Designing a minibinder against an Alcaligenaceae acyl-CoA thioesterase

Target, acyl-CoA thioesterase from Alcaligenaceae: MDLQSMLNEQAQAGTGGSFRFEMPVRWGDHDSLDHVNNTVYFRFMEETRVHCARACGIGGPETTRNIVLANVSCTFLRPIHWPAIVLIEKRLLKVGRSSVEFEIEISVKGEEGLCARAHTVVVGIDRETGRSSPWSQTELEGMAKVFAAPEA

Starting binder: GPEERVKLVEFPYRTKRGRRVTIQIYRYPDGRLELVILKDDDEPVVTLTIIQNITLEQLIRMARAVADEVDRQ

The predicted pose of the binder on its target:
């Protein structure tokens, strides 16, 4: 079974790994609604996306791939207040030909329940051609390092 | 489903980076609000579900800010 098929089977079964990230809410993230501005959630997701891609060895100045956000959906469940540390958990849902789908859950360290749940699709763009192309074996290996189920 | 929602507003917006988008705001019978941002060929690129209390004016401001932020990324 190839890596792409394995990752997709594990994602569908709910047995794969996840990428976790945390970051503090900044003083300036609040708006006139007395809570974190909803646009700030997209910066949390962007920061997490960059760190995740680096952990997978995909994207960055030494690679040939740009990772572009193609679409996002997000349900805002409850507000986040300063001060807080947000916890972001990213689970792989599907590896496409030149794309990846993720589920992202955002919560606050030390609090129960989710603050937001999002779904994202990213596309791998070849930096030289400006066009999408299939994930390489090396890139799939990098994804597996982060998102495959641990060996029993 | 989408048939149950009511479109409250729809308007064009040009992001800070010059991208043309269409912003749509819907209300569902249960009071949820939905923000959809479509790029030039009517392809949805953002869909947000909001259950918090928010005025329409605040939501329109948020929609523009989200469009700019997502386009920046």
């Amino acid at each position: 079974m190839d890596l792409q098929s394995m990752l997709n089977e594990q994602a569908q079964a709910g047995t794969g790994g996840s990428f976790r990230f945390e970051m503090p809410v900044r003083w300036g993230d609040h708006d006139s609604l007395d809570h974190v501005n909803n646009t700030v959630y997209f910066r949390f997701m962007e920061e997490t996306r960059v760190h995740c891609a680096r952990a997978c060895g995909i994207g960055g100045p030494e690679t040939t791939r740009n990772i572009v956000l193609a679409n996002v959906s997000c349900t805002f469940l409850r507000p986040i207040h300063w001060p807080a540390i947000v916890l972001i958990e990213k689970r792989l849902l599907k590896v496409g030909r030149s794309s990846v789908e993720f589920e992202i859950e955002i919560s606050v360290k030390g609090e129960e329940g989710l603050c937001a749940r999002a779904h994202t699709v990213v596309v791998g763009i070849d930096r030289e051609t400006g066009r999408s192309s299939p994930w390489s074996q090396t890139e799939l290996e990098g994804m597996a390092k982060v998102f495959a189920a641990p060996e029993a | 489903g989408p048939e149950e929602r009511v479109k409250l507003v729809e308007f064009p917006y040009r992001t800070k980076r010059g991208r043309r988008v269409t912003i749509q705001i819907y209300r569902y019978p249960d009071g949820r609000l939905e923000l959809v941002i479509l790029k030039d060929d009517d392809e949805p690129v953002v869909t947000l579900t909001i259950i918090q209390n928010i005025t329409l004016e605040q939501l329109i401001r948020m929609a523009r800010a989200v469009a700019d932020e997502v386009d920046r990324q």

All structures and outcomes here are computational: predictions, not assays, decided each verdict.

Trial 1. The substitutions Y26F, L48N and Q58E were made in the starting binder. Leu48, on its fourth strand, lay against target Phe42, Cys74 and Phe76; binder Gln58 grazed target Leu33, and binder Tyr26 had no lasting contact. With these changes, predicted binding was far poorer, and the start remained the working design. The variant could not be placed reliably on the target, plausibly because a polar amide suited that hydrophobic patch badly.

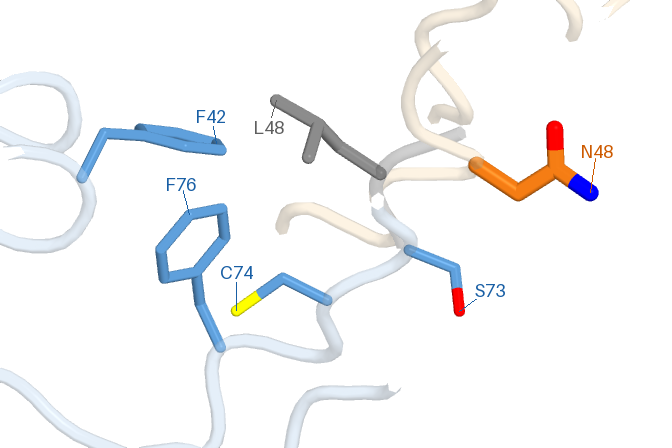
L48N overlaid on the earlier pose, with the old side chain gray, the new one orange, and target Phe42, Ser73, Cys74 and Phe76 blue. Here and below, any dashes link polar atoms that lie close in one sampled model; the text counts only contacts that most of the models share.

Trial 2. I50F, I51V and Q58E altered three marginal contacts: binder Ile50 and Ile51 brushed target Phe76, the latter also target Leu77, and binder Gln58 brushed target Leu33. The prediction was an improvement, and this became the working design. Binder Phe50 rested against target Asn38 and Phe76, while binder Val51 met target Leu77 and formed a backbone hydrogen bond with target Phe76. Binder Glu58 made no lasting contact, so the gain probably came from the larger ring and extended backbone pairing.

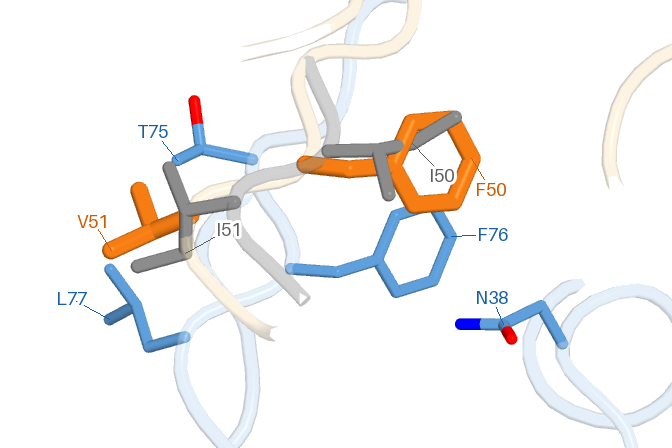
I51V and I50F beside target Asn38, Thr75, Phe76 and Leu77.

Trial 3. L48M and F50M replaced the leucine lying against target Phe42, Cys74 and Phe76 and the ring against target Asn38 and Phe76. Judged against the working design, which was retained, the modelled hold was neither firmer nor looser. Both methionines reached target Phe76, but binder Met48 lost target Cys74 and binder Met50 lost target Asn38. Flexible hydrophobic chains apparently covered the patch well enough.

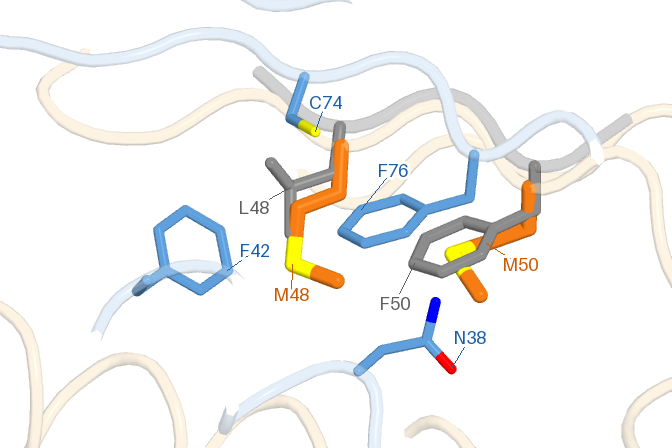
L48M and F50M with target Asn38, Phe42, Cys74 and Phe76.

Trial 4. V45A and V46Y changed two strand residues that met target Val72, the first through backbone hydrogen bonding and the second through packing. Upon substitution, the complex was predicted to form far less readily, and neither was kept. Binder Tyr46 touched target Asn71 and Val72, but the backbone of binder Ala45 bonded to target Asn71 instead of Val72. Removing two strand-favoring valines may have distorted the pairing.

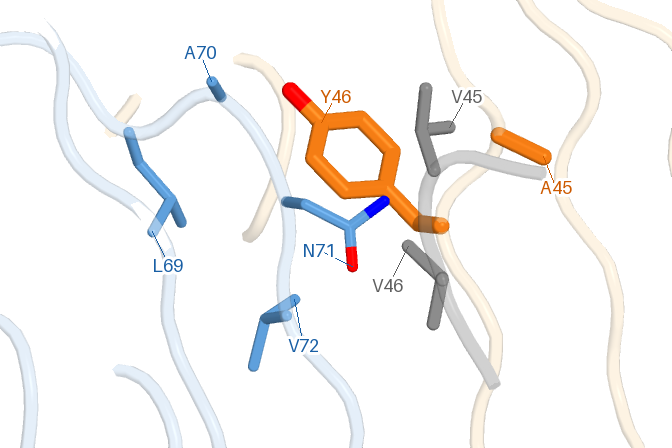
V46Y and V45A near target Leu69, Ala70, Asn71 and Val72.

Trial 5. V51I and A65V enlarged binder Val51, which paired with target Phe76 and touched target Leu77, and binder Ala65, which grazed target Thr39 from the helix. With both made, binding was expected to be comparable, so the working design stood. Binder Ile51 added contact with target Thr75, and binder Val65 settled against target Thr39. This extra packing seemingly contributed little.

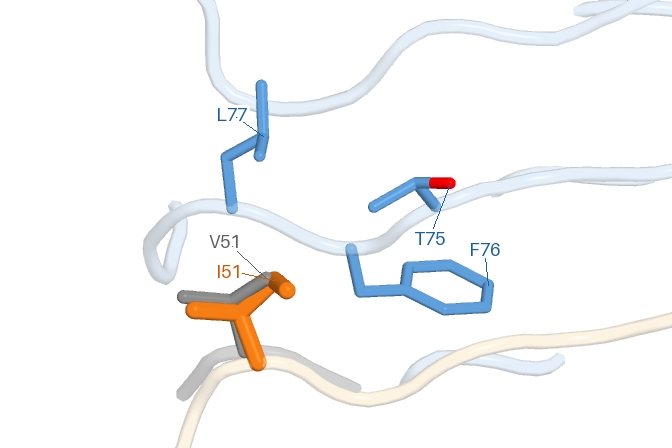
V51I alongside target Thr75, Phe76 and Leu77.

Trial 6. V45N and Q52E replaced the valine paired with target Val72 and a loop glutamine resting on target Arg78. The computed result was a regression, and both were dropped. Binder Asn45 preserved the pairing and added a hydrogen bond to the backbone of target Ala70. Binder Glu52 only skimmed target Phe76, Arg78 and Pro79, forming no salt bridge. Lost loop packing or asparagine's weak strand preference could have been responsible.

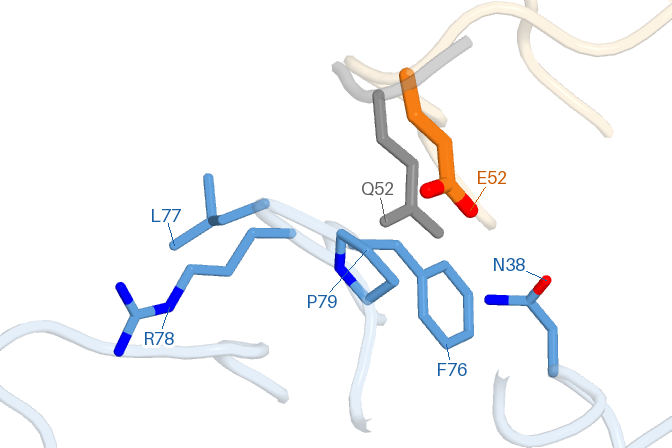
Q52E with target Asn38, Phe76, Leu77, Arg78 and Pro79.

Trial 7. L48N and F50L changed two binder side chains that shared target Phe76 and together also covered target Asn38, Phe42 and Cys74. Relative to the working design, the predicted hold was far looser, and the variant was discarded. No dependable bound arrangement emerged. As in trial 1, suspicion fell on burying asparagine in a nonpolar patch, although it was never tested alone.

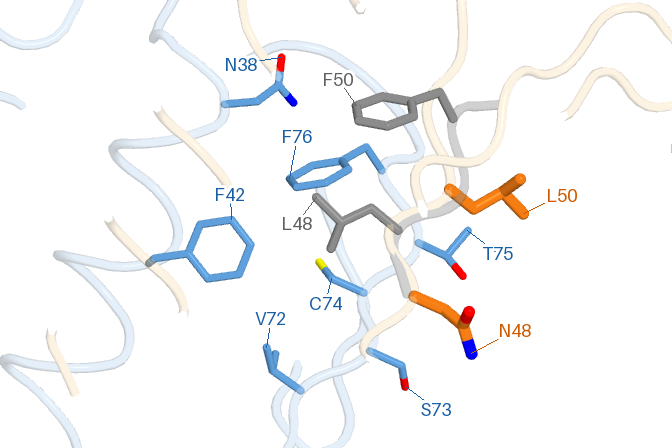
L48N and F50L overlaid on the earlier pose, with target Asn38, Phe42, Val72, Ser73, Cys74, Thr75 and Phe76.

Trial 8. V46D, L48F and M62I altered residues touching, respectively, target Val72, the target's Phe42–Cys74–Phe76 patch and target Asn38. Upon these changes, the complex was expected to form much less readily, and none was retained. The binder's position was uncertain, leaving no contacts to interpret. A charge beside valine, an oversized ring and a branched residue in the helix were all possible causes.

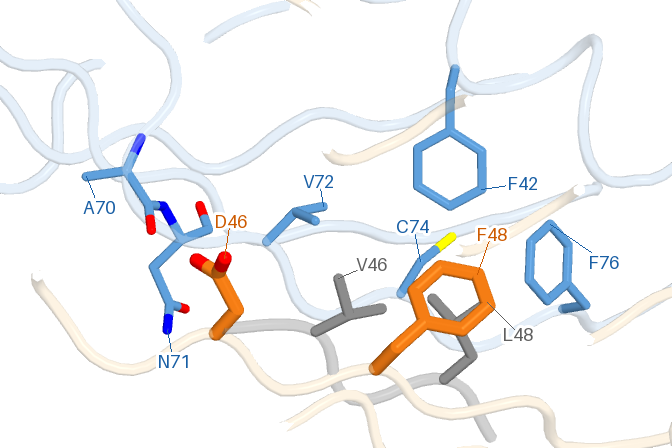
L48F and V46D overlaid on the earlier pose, with target Phe42, Ala70, Asn71, Val72, Cys74 and Phe76.

Trial 9. V45Q, T47S and E69D changed two strand residues and one helix residue. Binder Val45 paired with target Val72, binder Thr47 paired with target Val72 and Cys74, and binder Glu69 formed a salt bridge with target Arg43. With these substitutions, modelled binding was far poorer, and the working design stayed. The backbone bonds survived, but binder Asp69 lost the bridge while remaining near the like-charged target Glu46. That imbalance, or a strand less stable without its β-branched residues, may have explained the decline.

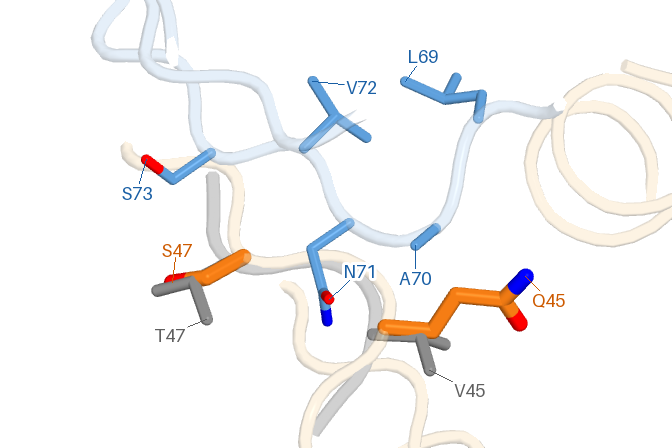
T47S and V45Q beside target Leu69, Ala70, Asn71, Val72 and Ser73.

Trial 10. T47I and N53D replaced the threonine that paired with target Val72 and Cys74 and leaned on target Ser73, plus a loop asparagine without lasting contact. The computed result was an improvement, and both were carried forward. Binder Ile47 kept the same partners and binder Asp53 gained none, but binder Gln52 now packed and paired backbones with target Phe76. Isoleucine may have steadied the strand, or aspartate may have repositioned the loop.

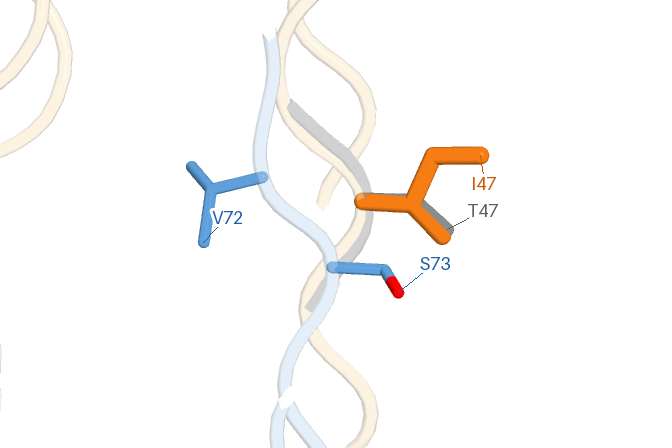
T47I next to target Val72 and Ser73.

Trial 11. L48I and V66E changed two binder residues lying against target Phe42, the leucine also reaching target Cys74 and Phe76. Compared with the working design, the predicted grip was much looser, and both were rejected. The variant had no trustworthy placement. Burying glutamate against an aromatic ring was a likely penalty, though isoleucine's different branching might also have fitted poorly.

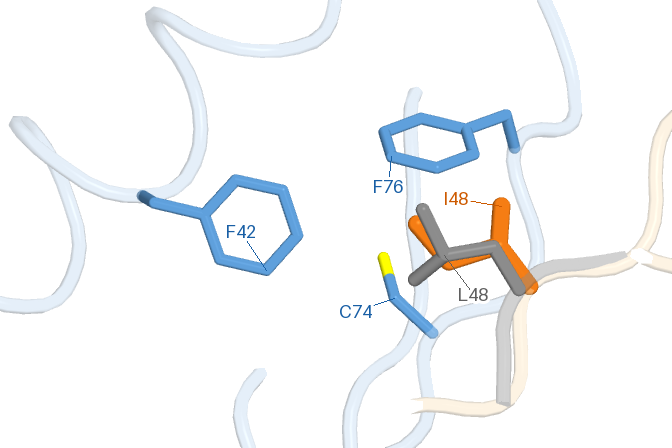
L48I overlaid on the earlier pose, with target Phe42, Cys74 and Phe76.

Trial 12. F50L and V51A shrank the side chain against target Asn38 and Phe76 and the one against target Leu77. Upon this trimming, the modelled complex formed less readily, and the working design was unchanged. Binder Leu50 retained only target Phe76, binder Ala51 lost its packing and backbone bond, and binder Gln52 let go of target Phe76 and Arg78. Bulk here probably helped seat the loop.

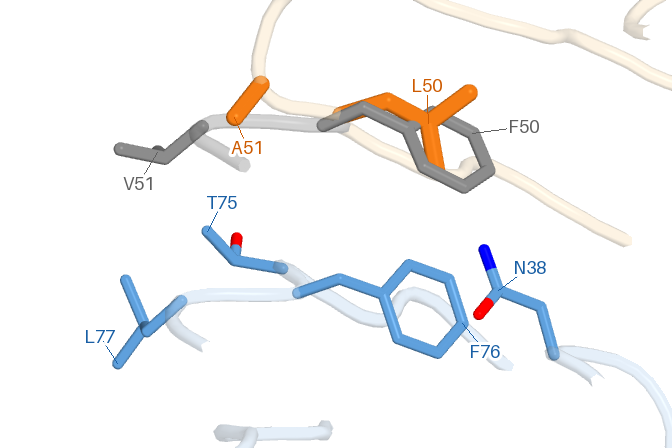
F50L and V51A near target Asn38, Thr75, Phe76 and Leu77.

Trial 13. I47N and Q73N replaced the isoleucine over target Ser73 and the terminal glutamine, which touched target Glu46 and Leu69 and hydrogen-bonded to target Arg49 and the backbone of target Phe42. With both made, expected binding was far poorer, and neither was adopted. Binder Asn47 kept its strand contacts, but binder Asn73 lost its hydrogen bonds and lay against target Val68 and Leu69. The shorter amide probably lacked reach, although binder Gln52 also parted from target Phe76.

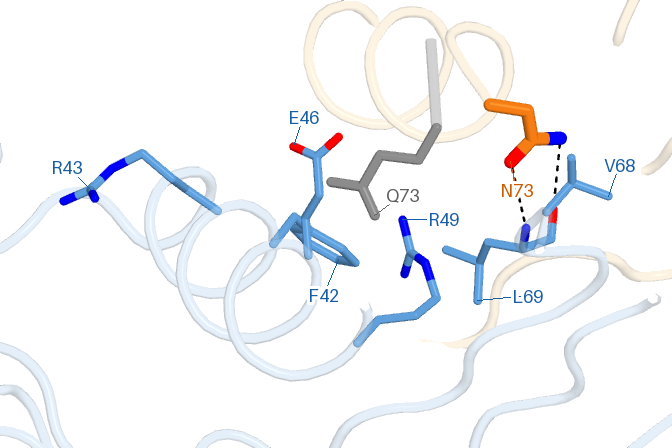
Q73N with target Phe42, Arg43, Glu46, Arg49, Val68 and Leu69.

Trial 14. E34Q and L48M changed a third-strand glutamate with no persistent target contact and the leucine on target Phe42, Cys74 and Phe76. The prediction was an improvement, making this the working design. Binder Met48 kept both rings and exchanged target Cys74 for target Asn38, while the binder's helix gained contacts with target Leu33 and Thr39. Methionine may have fitted better beside binder Phe50, which was absent in trial 3. Binder Gln34 made no lasting contact, but removing its charge could also have helped.

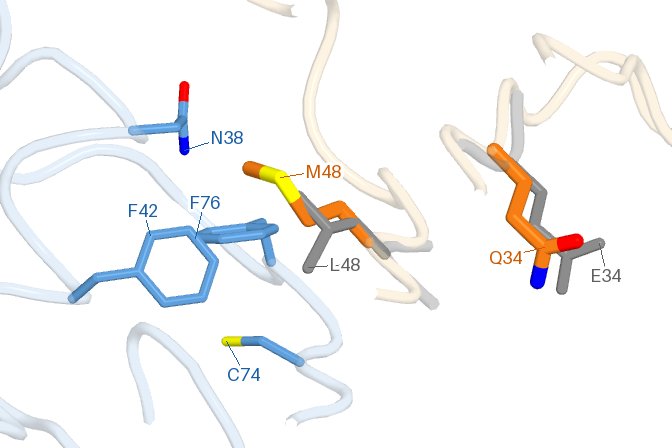
L48M and E34Q, with target Asn38, Phe42, Cys74 and Phe76.

Trial 15. F50I and Q52E replaced the ring on target Asn38 and Phe76 and the glutamine that paired with target Phe76 and also touched target Arg78 and Pro79. Judged against the working design, the computed hold was far looser, and both were set aside. Binder Ile50 merely brushed the ring's former partners, and binder Glu52 only grazed target His35 and Asn38. This end of the interface appeared to have lost two neighboring anchors.

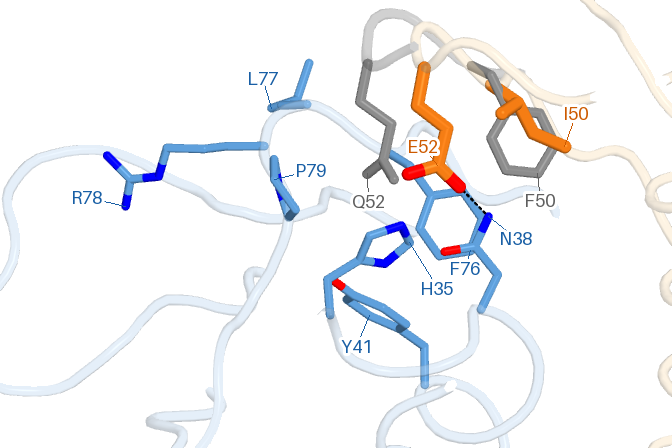
Q52E and F50I among target His35, Asn38, Tyr41, Phe76, Leu77, Arg78 and Pro79.

Trial 16. M48Q, T49I and V51L altered the methionine on target Asn38, Phe42 and Phe76, the threonine paired with target Cys74 and Phe76, and the valine on target Leu77. Upon substitution, the complex was predicted to form far less readily, so the working design remained. No reliable binding geometry was found. A polar amide at binder position 48 was again suspect, but the other changes could not be excluded.

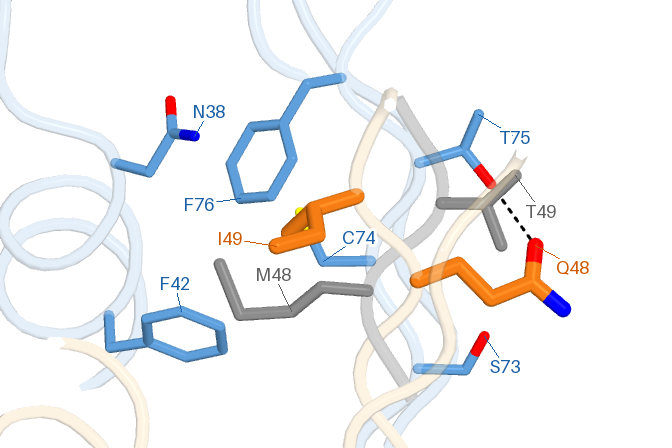
M48Q and T49I overlaid on the earlier pose, with target Asn38, Phe42, Ser73, Cys74, Thr75 and Phe76.

Trial 17. F50Y and A65P changed the ring against target Asn38 and Phe76 and the helical alanine that skimmed target Thr39. The prediction was a regression, and neither was kept. Binder Tyr50 preserved the packing and added a hydrogen bond to target Asn38, while binder Glu69 lost contact with target Thr39. Proline, which lacks a backbone amide hydrogen, probably disturbed the helix; tyrosine's own effect remained unresolved.

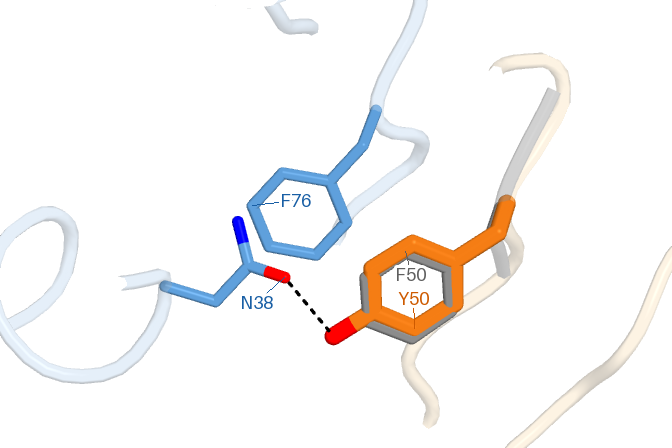
F50Y beside target Asn38 and Phe76.

The best design came from trial 14 and was predicted to bind far better than the start. It carried E34Q, T47I, L48M, I50F, I51V, N53D and Q58E.

Final binder: GPEERVKLVEFPYRTKRGRRVTIQIYRYPDGRLQLVILKDDDEPVVIMTFVQDITLEELIRMARAVADEVDRQ

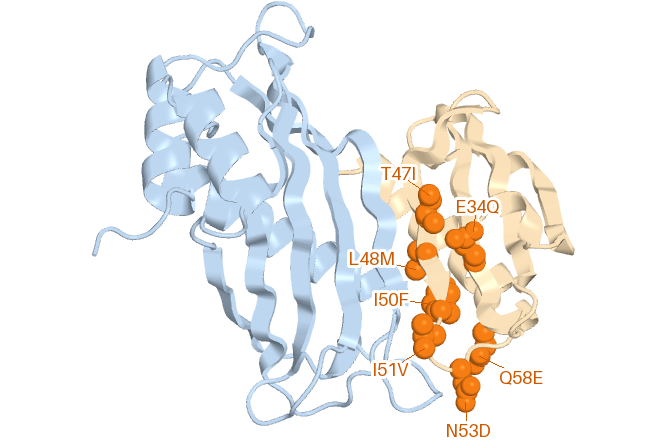
The whole final complex, with the target pale blue, the binder pale orange and side chains differing from the start as orange spheres.

The predictions favored a binder whose residues 45 to 52 ran alongside the target's strand, pairing backbones with target Val72, Cys74 and Phe76. β-branched residues suited binder positions 45, 46, 47 and 51, and the best design retained threonine at 49. Binder position 48 called for a hydrophobic methionine or leucine against target Phe42 and Phe76, supported by phenylalanine at binder position 50 and glutamine at 52. Along the binder's helix and terminus, the favored design kept nonpolar Met62, Val66 and Val70, together with Glu69, Arg72 to bridge to target Glu46, and Gln73 to reach target Arg49.

The predictions disfavored variants with polar or charged residues at binder positions 46, 48 or 66, glutamate at 52, shortened side chains at 69 or 73, or proline in the helix. Variants with isoleucine or phenylalanine at 48, or leucine or isoleucine in place of the ring at 50, also fared worse. Because substitutions always came in groups, these preferences remained inferences, but together they favored intact strand pairing and well-fitted hydrophobic cover over the target's two phenylalanines.